# Redesigning a nanobody against an FMN-binding protein

The target, an FMN-binding domain-containing protein from Gammaproteobacteria: MYLVRDDSGELNKIILPIRGYGLWSTLYGFMALESDGNTVAGLGFYEHAETPGLGGEVDNPSWKAIWPGKQVFREDQVAIQVLKGAVPAGSTEKQWQVDGLSGATLTTKGVDNLVRYWMGDQGFKPLLENLRRGEA

The starting nanobody, numbered sequentially along its chain: EVQLVESGGGLVQAGGSLRLSCVASGITSDSYLMAWYRQPPGNERDWVATIVEDSTFYADSVKGRFTVSRDNAKNTLYLQMNSLEPEDTATYYCWDFFNDIWGQGTLVTVSS

Folding the sequences together gives this model.
């Protein structure tokens, strides 16, 4: 966990190293959260060997651009999920839902699994709870 | 927006050293997570190094030979490359994680 502070010393971003298995490779990346420890500021992967045009679409700027603003937690539980398909236009839960990678179901599932793991109790959730309480 | 310009590439003999620069212009307040990548001729783009705050991370193939650093006063990311090998021949790119912006690349050729 890396804490980014502004010039006044106020917490600006929380940077979380993440990793998990996609279809063919380990995905290595970062999730960035806003200072509230819940709002996604960004997600990206710096190393993987997923299939170009399919699972390699984790690098697609349009797909990465859907992550900012999504919420990780709902009532203190990991609620964010990457759907198999697009988030329905009428969804009342869009803030916890992320479009899947078209045609790349196993890579999509891999991303969903790694995000839910690293934001959960085995990952960064306890540290994020402490940070929100000012006890970190 | 942020724009990135790499420079410092060139021809160097094996065992030599080279320092690449990536100058960021525009609004750089969100440019705290940056990386270097390289694309060898005819191959895919490979991760080289990442800097987040004061922490640095390296691919195994460059660890101990390459050093990433940043000068915030100049909005410049550096890659110091030592003990260069022919396998280091590639176009080197810098990347800004949050802005999702790439530079144009700078070519490094390491001759045997």
């Amino acid at each position: 966990m890396y804490l980014v502070r502004d010039d006044s010393g106020e917490l600006n971003k929380i940077i979380l190293p993440i990793r998990g298995y996609g279809l063919w490779s380990t995905l290595y990346g970062f999730m960035a959260l806003e200072s509230d420890g819940n709002t996604v500021a960004g997600l990206g992967f710096y190393e993987h060997a997923e299939t170009p045009g399919l699972g390699g679409e984790v690098d697609n700027p349009s797909w990465k651009a859907i992550w900012p603003g999504k919420q990780v937690f709902r009532e203190d539980q990991v609620a964010i999920q990457v759907l198999k398909g697009a988030v329905p236009a009428g969804s009342t839960e869009k803030q916890w839902q992320v479009d899947g990678l078209s045609g790349a179901t196993l890579t999509t599932k891999g991303v969903d699994n790694l995000v839910r793991y690293w934001m959960g109790d085995q990952g960064f959730k306890p540290l994020l709870e402490n940070l929100r309480r000012g006890e970190a | 927006e942020v724009q990135l310009v790499e420079s410092g590439g060139g021809l160097v003999q094996a065992g030599g050293s080279l320092r690449l620069s990536c100058v960021a212009s525009g609004i750089t307040s969100d440019s705290y997570l940056m990386a270097w990548y390289r694309q060898p001729p005819g191959n895919e783009r490979d991760w080289v190094a990442t800097i987040v705050e004061d922490s640095t991370f390296y691919a195994d193939s460059v660890k101990g030979r390459f050093t990433v650093s940043r000068d915030n006063a100049k909005n410049t990311l550096y890659l110091q490359m030592n003990s260069l090998e022919p396998e280091d021949t590639a176009t080197y790119y810098c990347w800004d994680f949050f802005n999702d912006i790439w530079g144009q690349g700078t070519l490094v050729t390491v001759s045997s």

All structures and binding effects described here were computed, not measured.

1. The first candidate made the change F98→Y in the nanobody's CDR3, where the phenylalanine lay against the target's I15, A32 and A41. It ranked lower than the starting design, which was kept. The model could not place it with confidence, perhaps because the added hydroxyl was a poor match for these nonpolar neighbors.

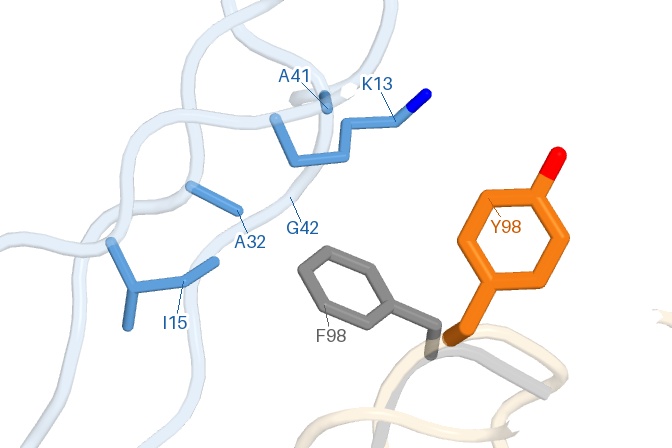
F98→Y near the target's I15, A32 and A41, with the old side chain gray, the new one orange and target residues blue. These views use one predicted model apiece and draw its polar contacts as dashes; the text goes by what most predictions agree on, which may be fewer bonds.

2. T50→V altered a CDR2 residue that touched the target's F30. Predicted binding improved, and this became the best design so far. Valine reached both F30 and Y46 on the target, while the nanobody's F97 traded target L43 for F45 and Y46. Replacing a hydroxyl with a methyl probably suited the aromatic surroundings without adding much bulk.

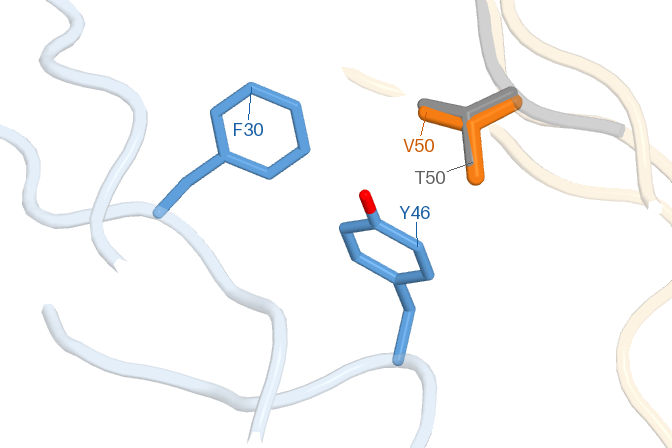
T50→V beside the target's F30 and Y46.

3. Next came Y32→M in CDR1 together with F98→V. The tyrosine had touched target V4 and K13, and the phenylalanine target F30, A32 and G42. The pair came out behind in the prediction and was dropped. No reliable pose emerged. Losing both rings may have left gaps, but the two effects could not be separated.

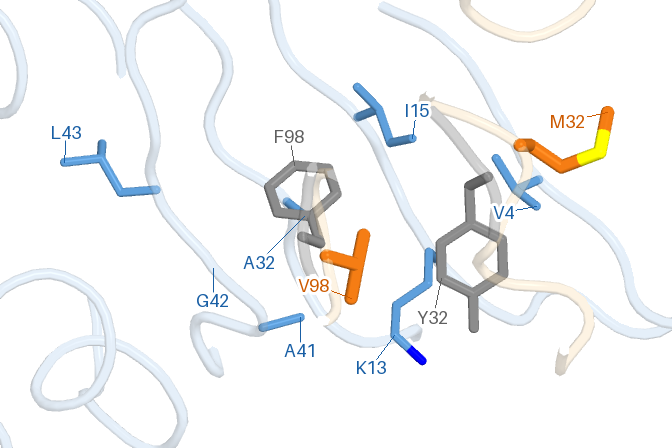
Y32→M and F98→V near the target's V4, K13, I15 and A32.

4. F97→P replaced a CDR3 ring that spanned the target's F30, G44, F45 and Y46. This candidate ranked far lower, and its position on the target was uncertain. Proline would cover much less of that strand surface, and its constrained backbone may also have distorted the loop.

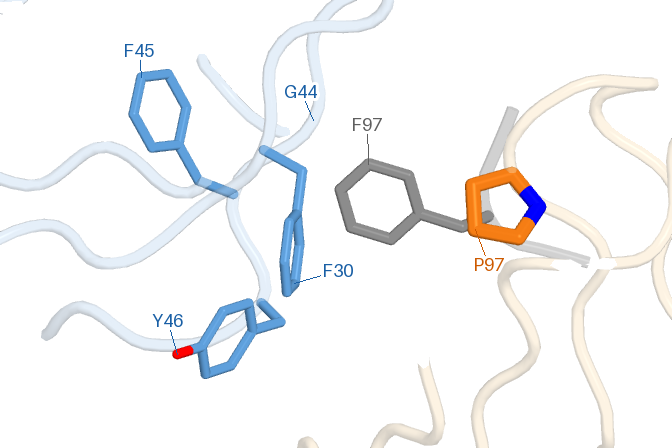
F97→P by the target's F30, G44, F45 and Y46.

5. In CDR2, V52→F changed a residue nestled among the target's Y2, I15 and F30. Predicted binding was sharply reduced, so valine stayed. The model found no convincing arrangement, suggesting that a ring was too large for the space.

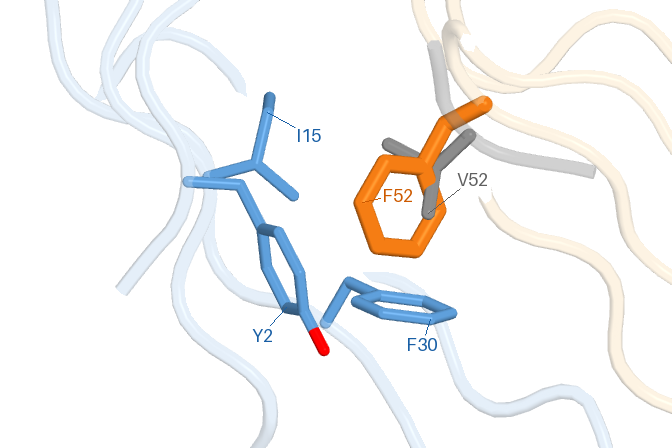
V52→F among the target's Y2, I15 and F30.

6. This candidate combined V50→Y with F98→Y. The valine had contacted target F30 and Y46, and the phenylalanine target F30, A32 and G42. It ranked lower and was set aside. Y50 kept the same partners, but Y98 only grazed target K13, and the nanobody's F97 shifted from target F45 and Y46 toward A32 and L43. Since F98→Y had already lost ground alone, the cost of Y50 was unclear.

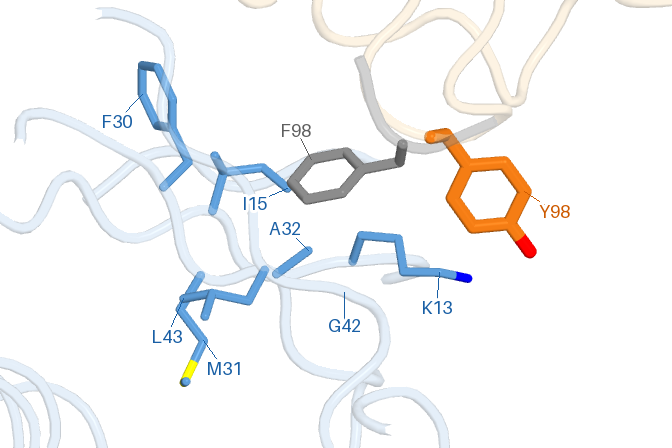
F98→Y near the target's K13, I15, F30 and A32.

7. Two CDR2 changes, E53→V and S55→D, were made together. The glutamate had rested against target V4 and the serine against target Y2. The candidate came out ahead in the prediction, and both changes were carried forward. V53 now touched Y2, and D55 added a hydrogen bond to it, while the nanobody's V50 and F57 lost touch with target F30. A nonpolar neighbor and a hydrogen-bond partner plausibly suited the tyrosine, though neither change was tested alone.

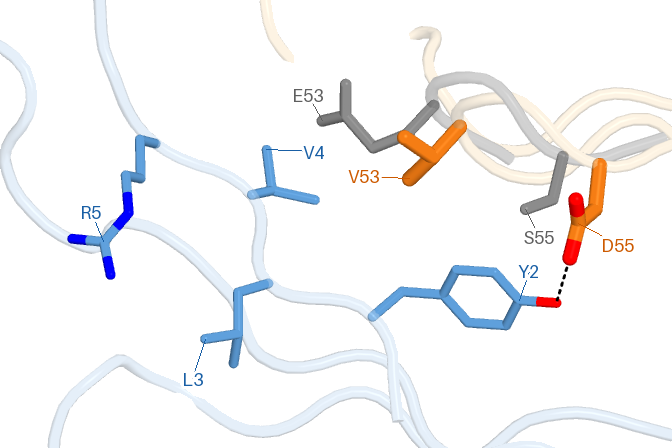
E53→V and S55→D alongside the target's Y2, L3, V4 and R5.

8. V52→L lengthened the side chain facing the target's Y2, I15 and F30. It ranked below the best design so far and was not kept. Leucine reached the same residues, but the neighboring V53 lost its contact with target Y2. Even a little extra bulk may have nudged the loop out of place.

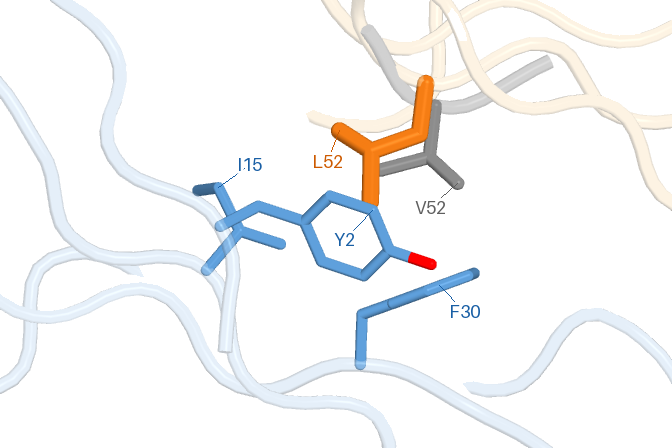
V52→L among the target's Y2, I15 and F30.

9. With F97→L, the candidate replaced a ring lying across target F30, G42, L43 and G44. Predicted binding was reduced, and phenylalanine remained. Leucine touched target G44 and Y46, and its backbone formed a hydrogen bond to target K64, but the adjacent F98 left target K13 and I15. Glycines leave a strand's backbone exposed, and a flat ring probably covered it better than leucine or proline could.

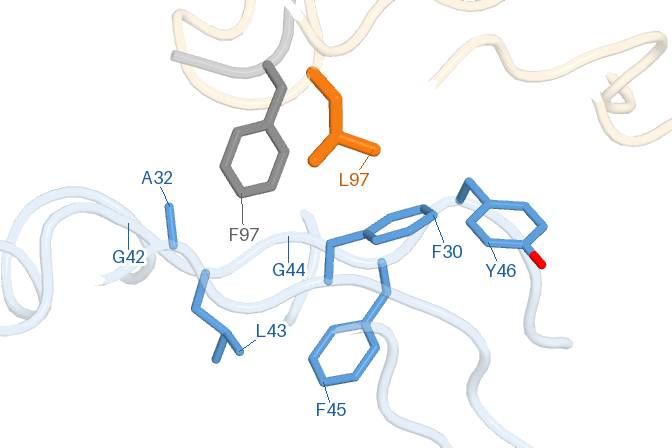
F97→L near the target's F30 and its strand from G42 to Y46.

10. S31→T changed a CDR1 residue with no consistent contact with the target. The candidate ranked higher and became the best design so far. Threonine made no lasting contact either, so the contacts did not explain the gain.

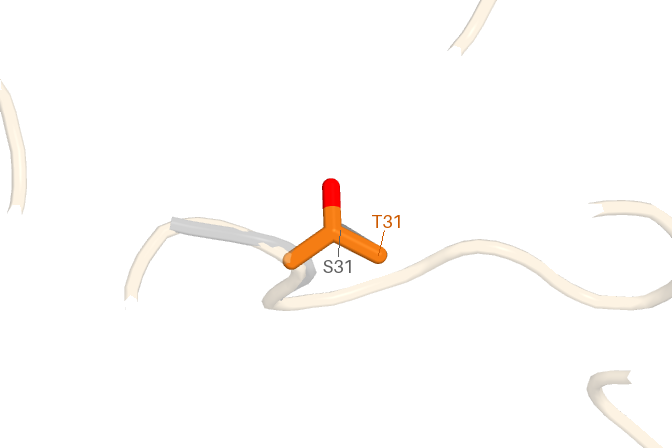
S31→T, with no target residue close enough to be drawn.

11. Y32→Q was paired with F98→Y. The tyrosine had touched target V4 and I15, and the phenylalanine target K13, I15 and A32. The pair came out behind in the prediction and was discarded. Q32 kept V4 but lost I15, while Y98 retained its predecessor's partners. Added polarity near I15 may have been the cost, although F98→Y could have accounted for the drop by itself.

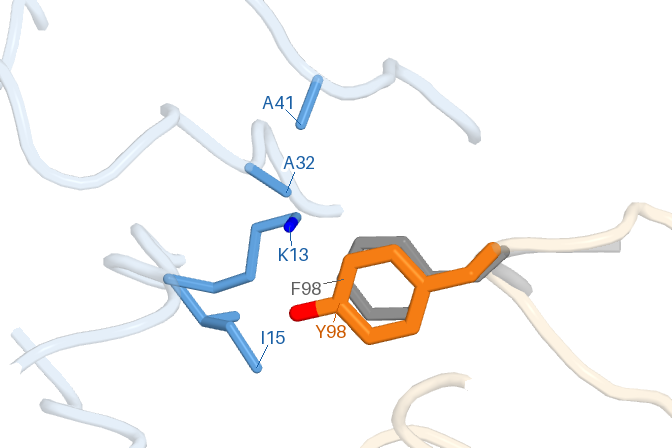
F98→Y beside the target's K13, I15, A32 and A41.

12. The next changes were V52→W and D100→R. The valine had sat among target Y2, I15 and F30, and the CDR3 aspartate had formed a salt bridge with target K64. This candidate ranked far lower, with no dependable pose, and neither change survived. Tryptophan probably crowded the site, and arginine would put a positive charge near the lysine. Either could have been responsible.

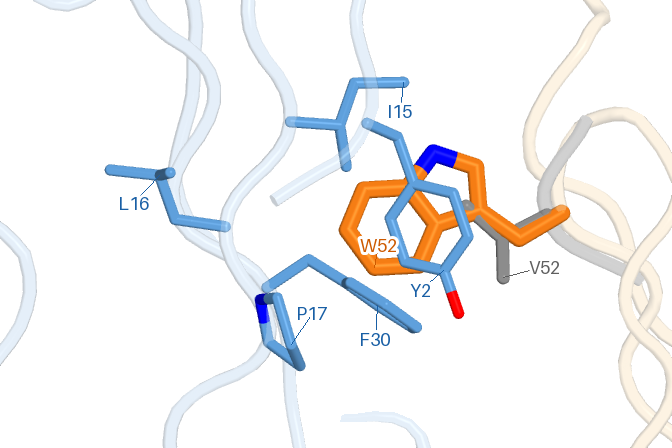
V52→W laid onto the earlier design's pose, near the target's Y2, I15, P17 and F30.

13. V50→T restored the original residue at a position where valine now touched target Y46. Predicted binding was reduced, so valine was retained. Threonine contacted target F30 but not Y46, mirroring the earlier swap and supporting the idea that a methyl served better here than a hydroxyl.

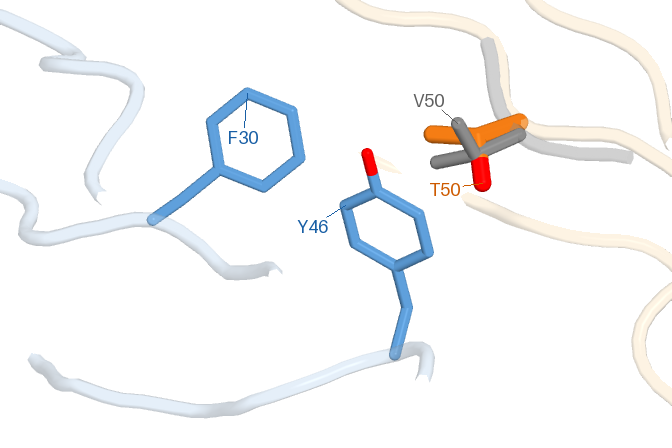
V50→T beside the target's F30 and Y46.

14. V52→F was tried on the updated design, whose valine still met target Y2, I15 and F30. It fell far behind in the prediction and again could not be placed reliably. The intervening changes had apparently made no room for a ring.

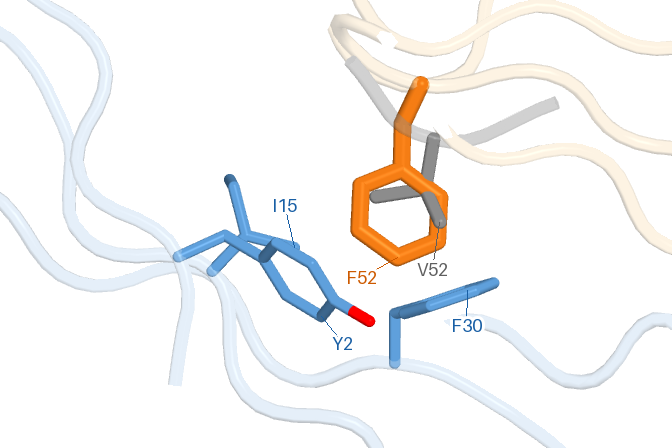
V52→F near the target's Y2, I15 and F30.

15. Y32→P replaced the CDR1 tyrosine that lay against target V4 and I15. Predicted binding improved, making this the best design so far. Proline kept both contacts, while the nanobody's V50 regained target F30 and its F97 reached target A32. A compact nonpolar ring likely suited these aliphatic partners, and it may also have steadied the loop.

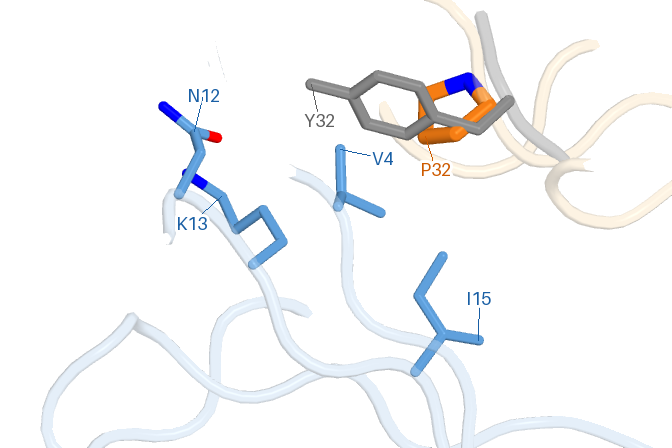
Y32→P near the target's V4, K13 and I15.

16. V50→F enlarged the side chain touching target F30 and Y46. The candidate ranked lower and was not adopted. Phenylalanine kept both partners, and the nanobody's F57 reached target Y2, but V53 lost its contact with Y2 and D55 lost its hydrogen bond. The larger ring may have displaced CDR2.

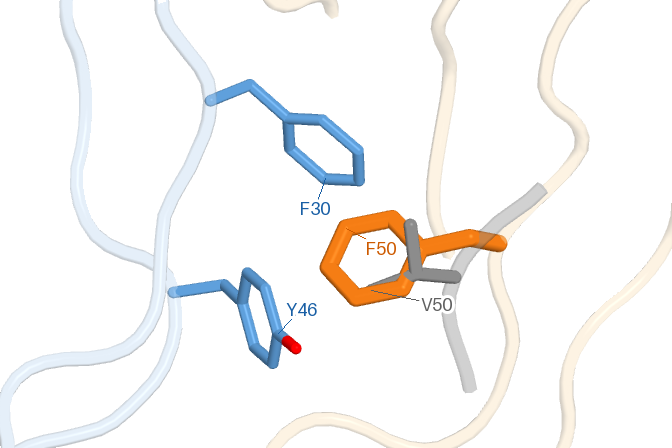
V50→F beside the target's F30 and Y46.

The best design overall was candidate 15, which carried S31→T, Y32→P, T50→V, E53→V and S55→D. It ranked far above the starting nanobody, and its interface was predicted with confidence.

Its sequence: EVQLVESGGGLVQAGGSLRLSCVASGITSDTPLMAWYRQPPGNERDWVAVIVVDDTFYADSVKGRFTVSRDNAKNTLYLQMNSLEPEDTATYYCWDFFNDIWGQGTLVTVSS

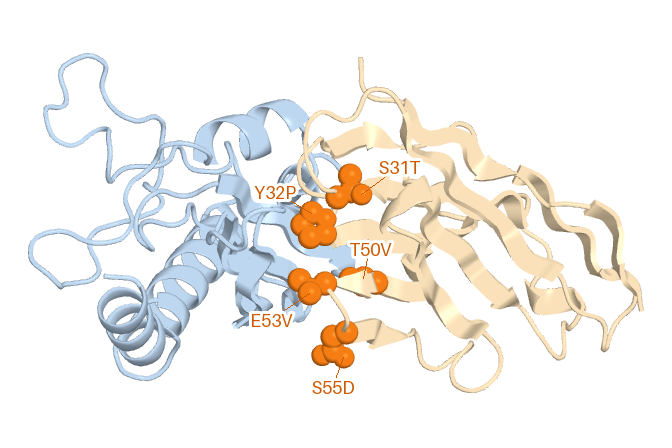
The final complex, with the target pale blue, the nanobody pale orange and the side chains that differ from the start as orange spheres.

The predictions favored a binder that covered the target's largely nonpolar strand surface with closely sized side chains. In CDR3, that meant phenylalanine at 97, over target F30, A32 and G42 to G44, and at 98, against target K13, I15 and A32. In CDR2, it meant valine at 50, by target F30 and Y46, and at 52, among target Y2, I15 and F30. In CDR1, proline at 32 suited target V4 and I15, and threonine at 31 was preferred for reasons the contacts did not reveal.

The nanobody's V53 and hydrogen-bonding D55 were favored as a pair at target Y2. D100 kept its salt bridge with target K64, though it was never changed alone. L33, against target I15 and F30, was never varied. Nor were the framework residues Y37, hydrogen-bonded to the backbone of target Y46, and W47, beside target Y46 and E47.

The changes to avoid, by these predictions, were anything larger than valine at 52, threonine or an aromatic ring at 50, leucine or especially proline at 97, and tyrosine at 98.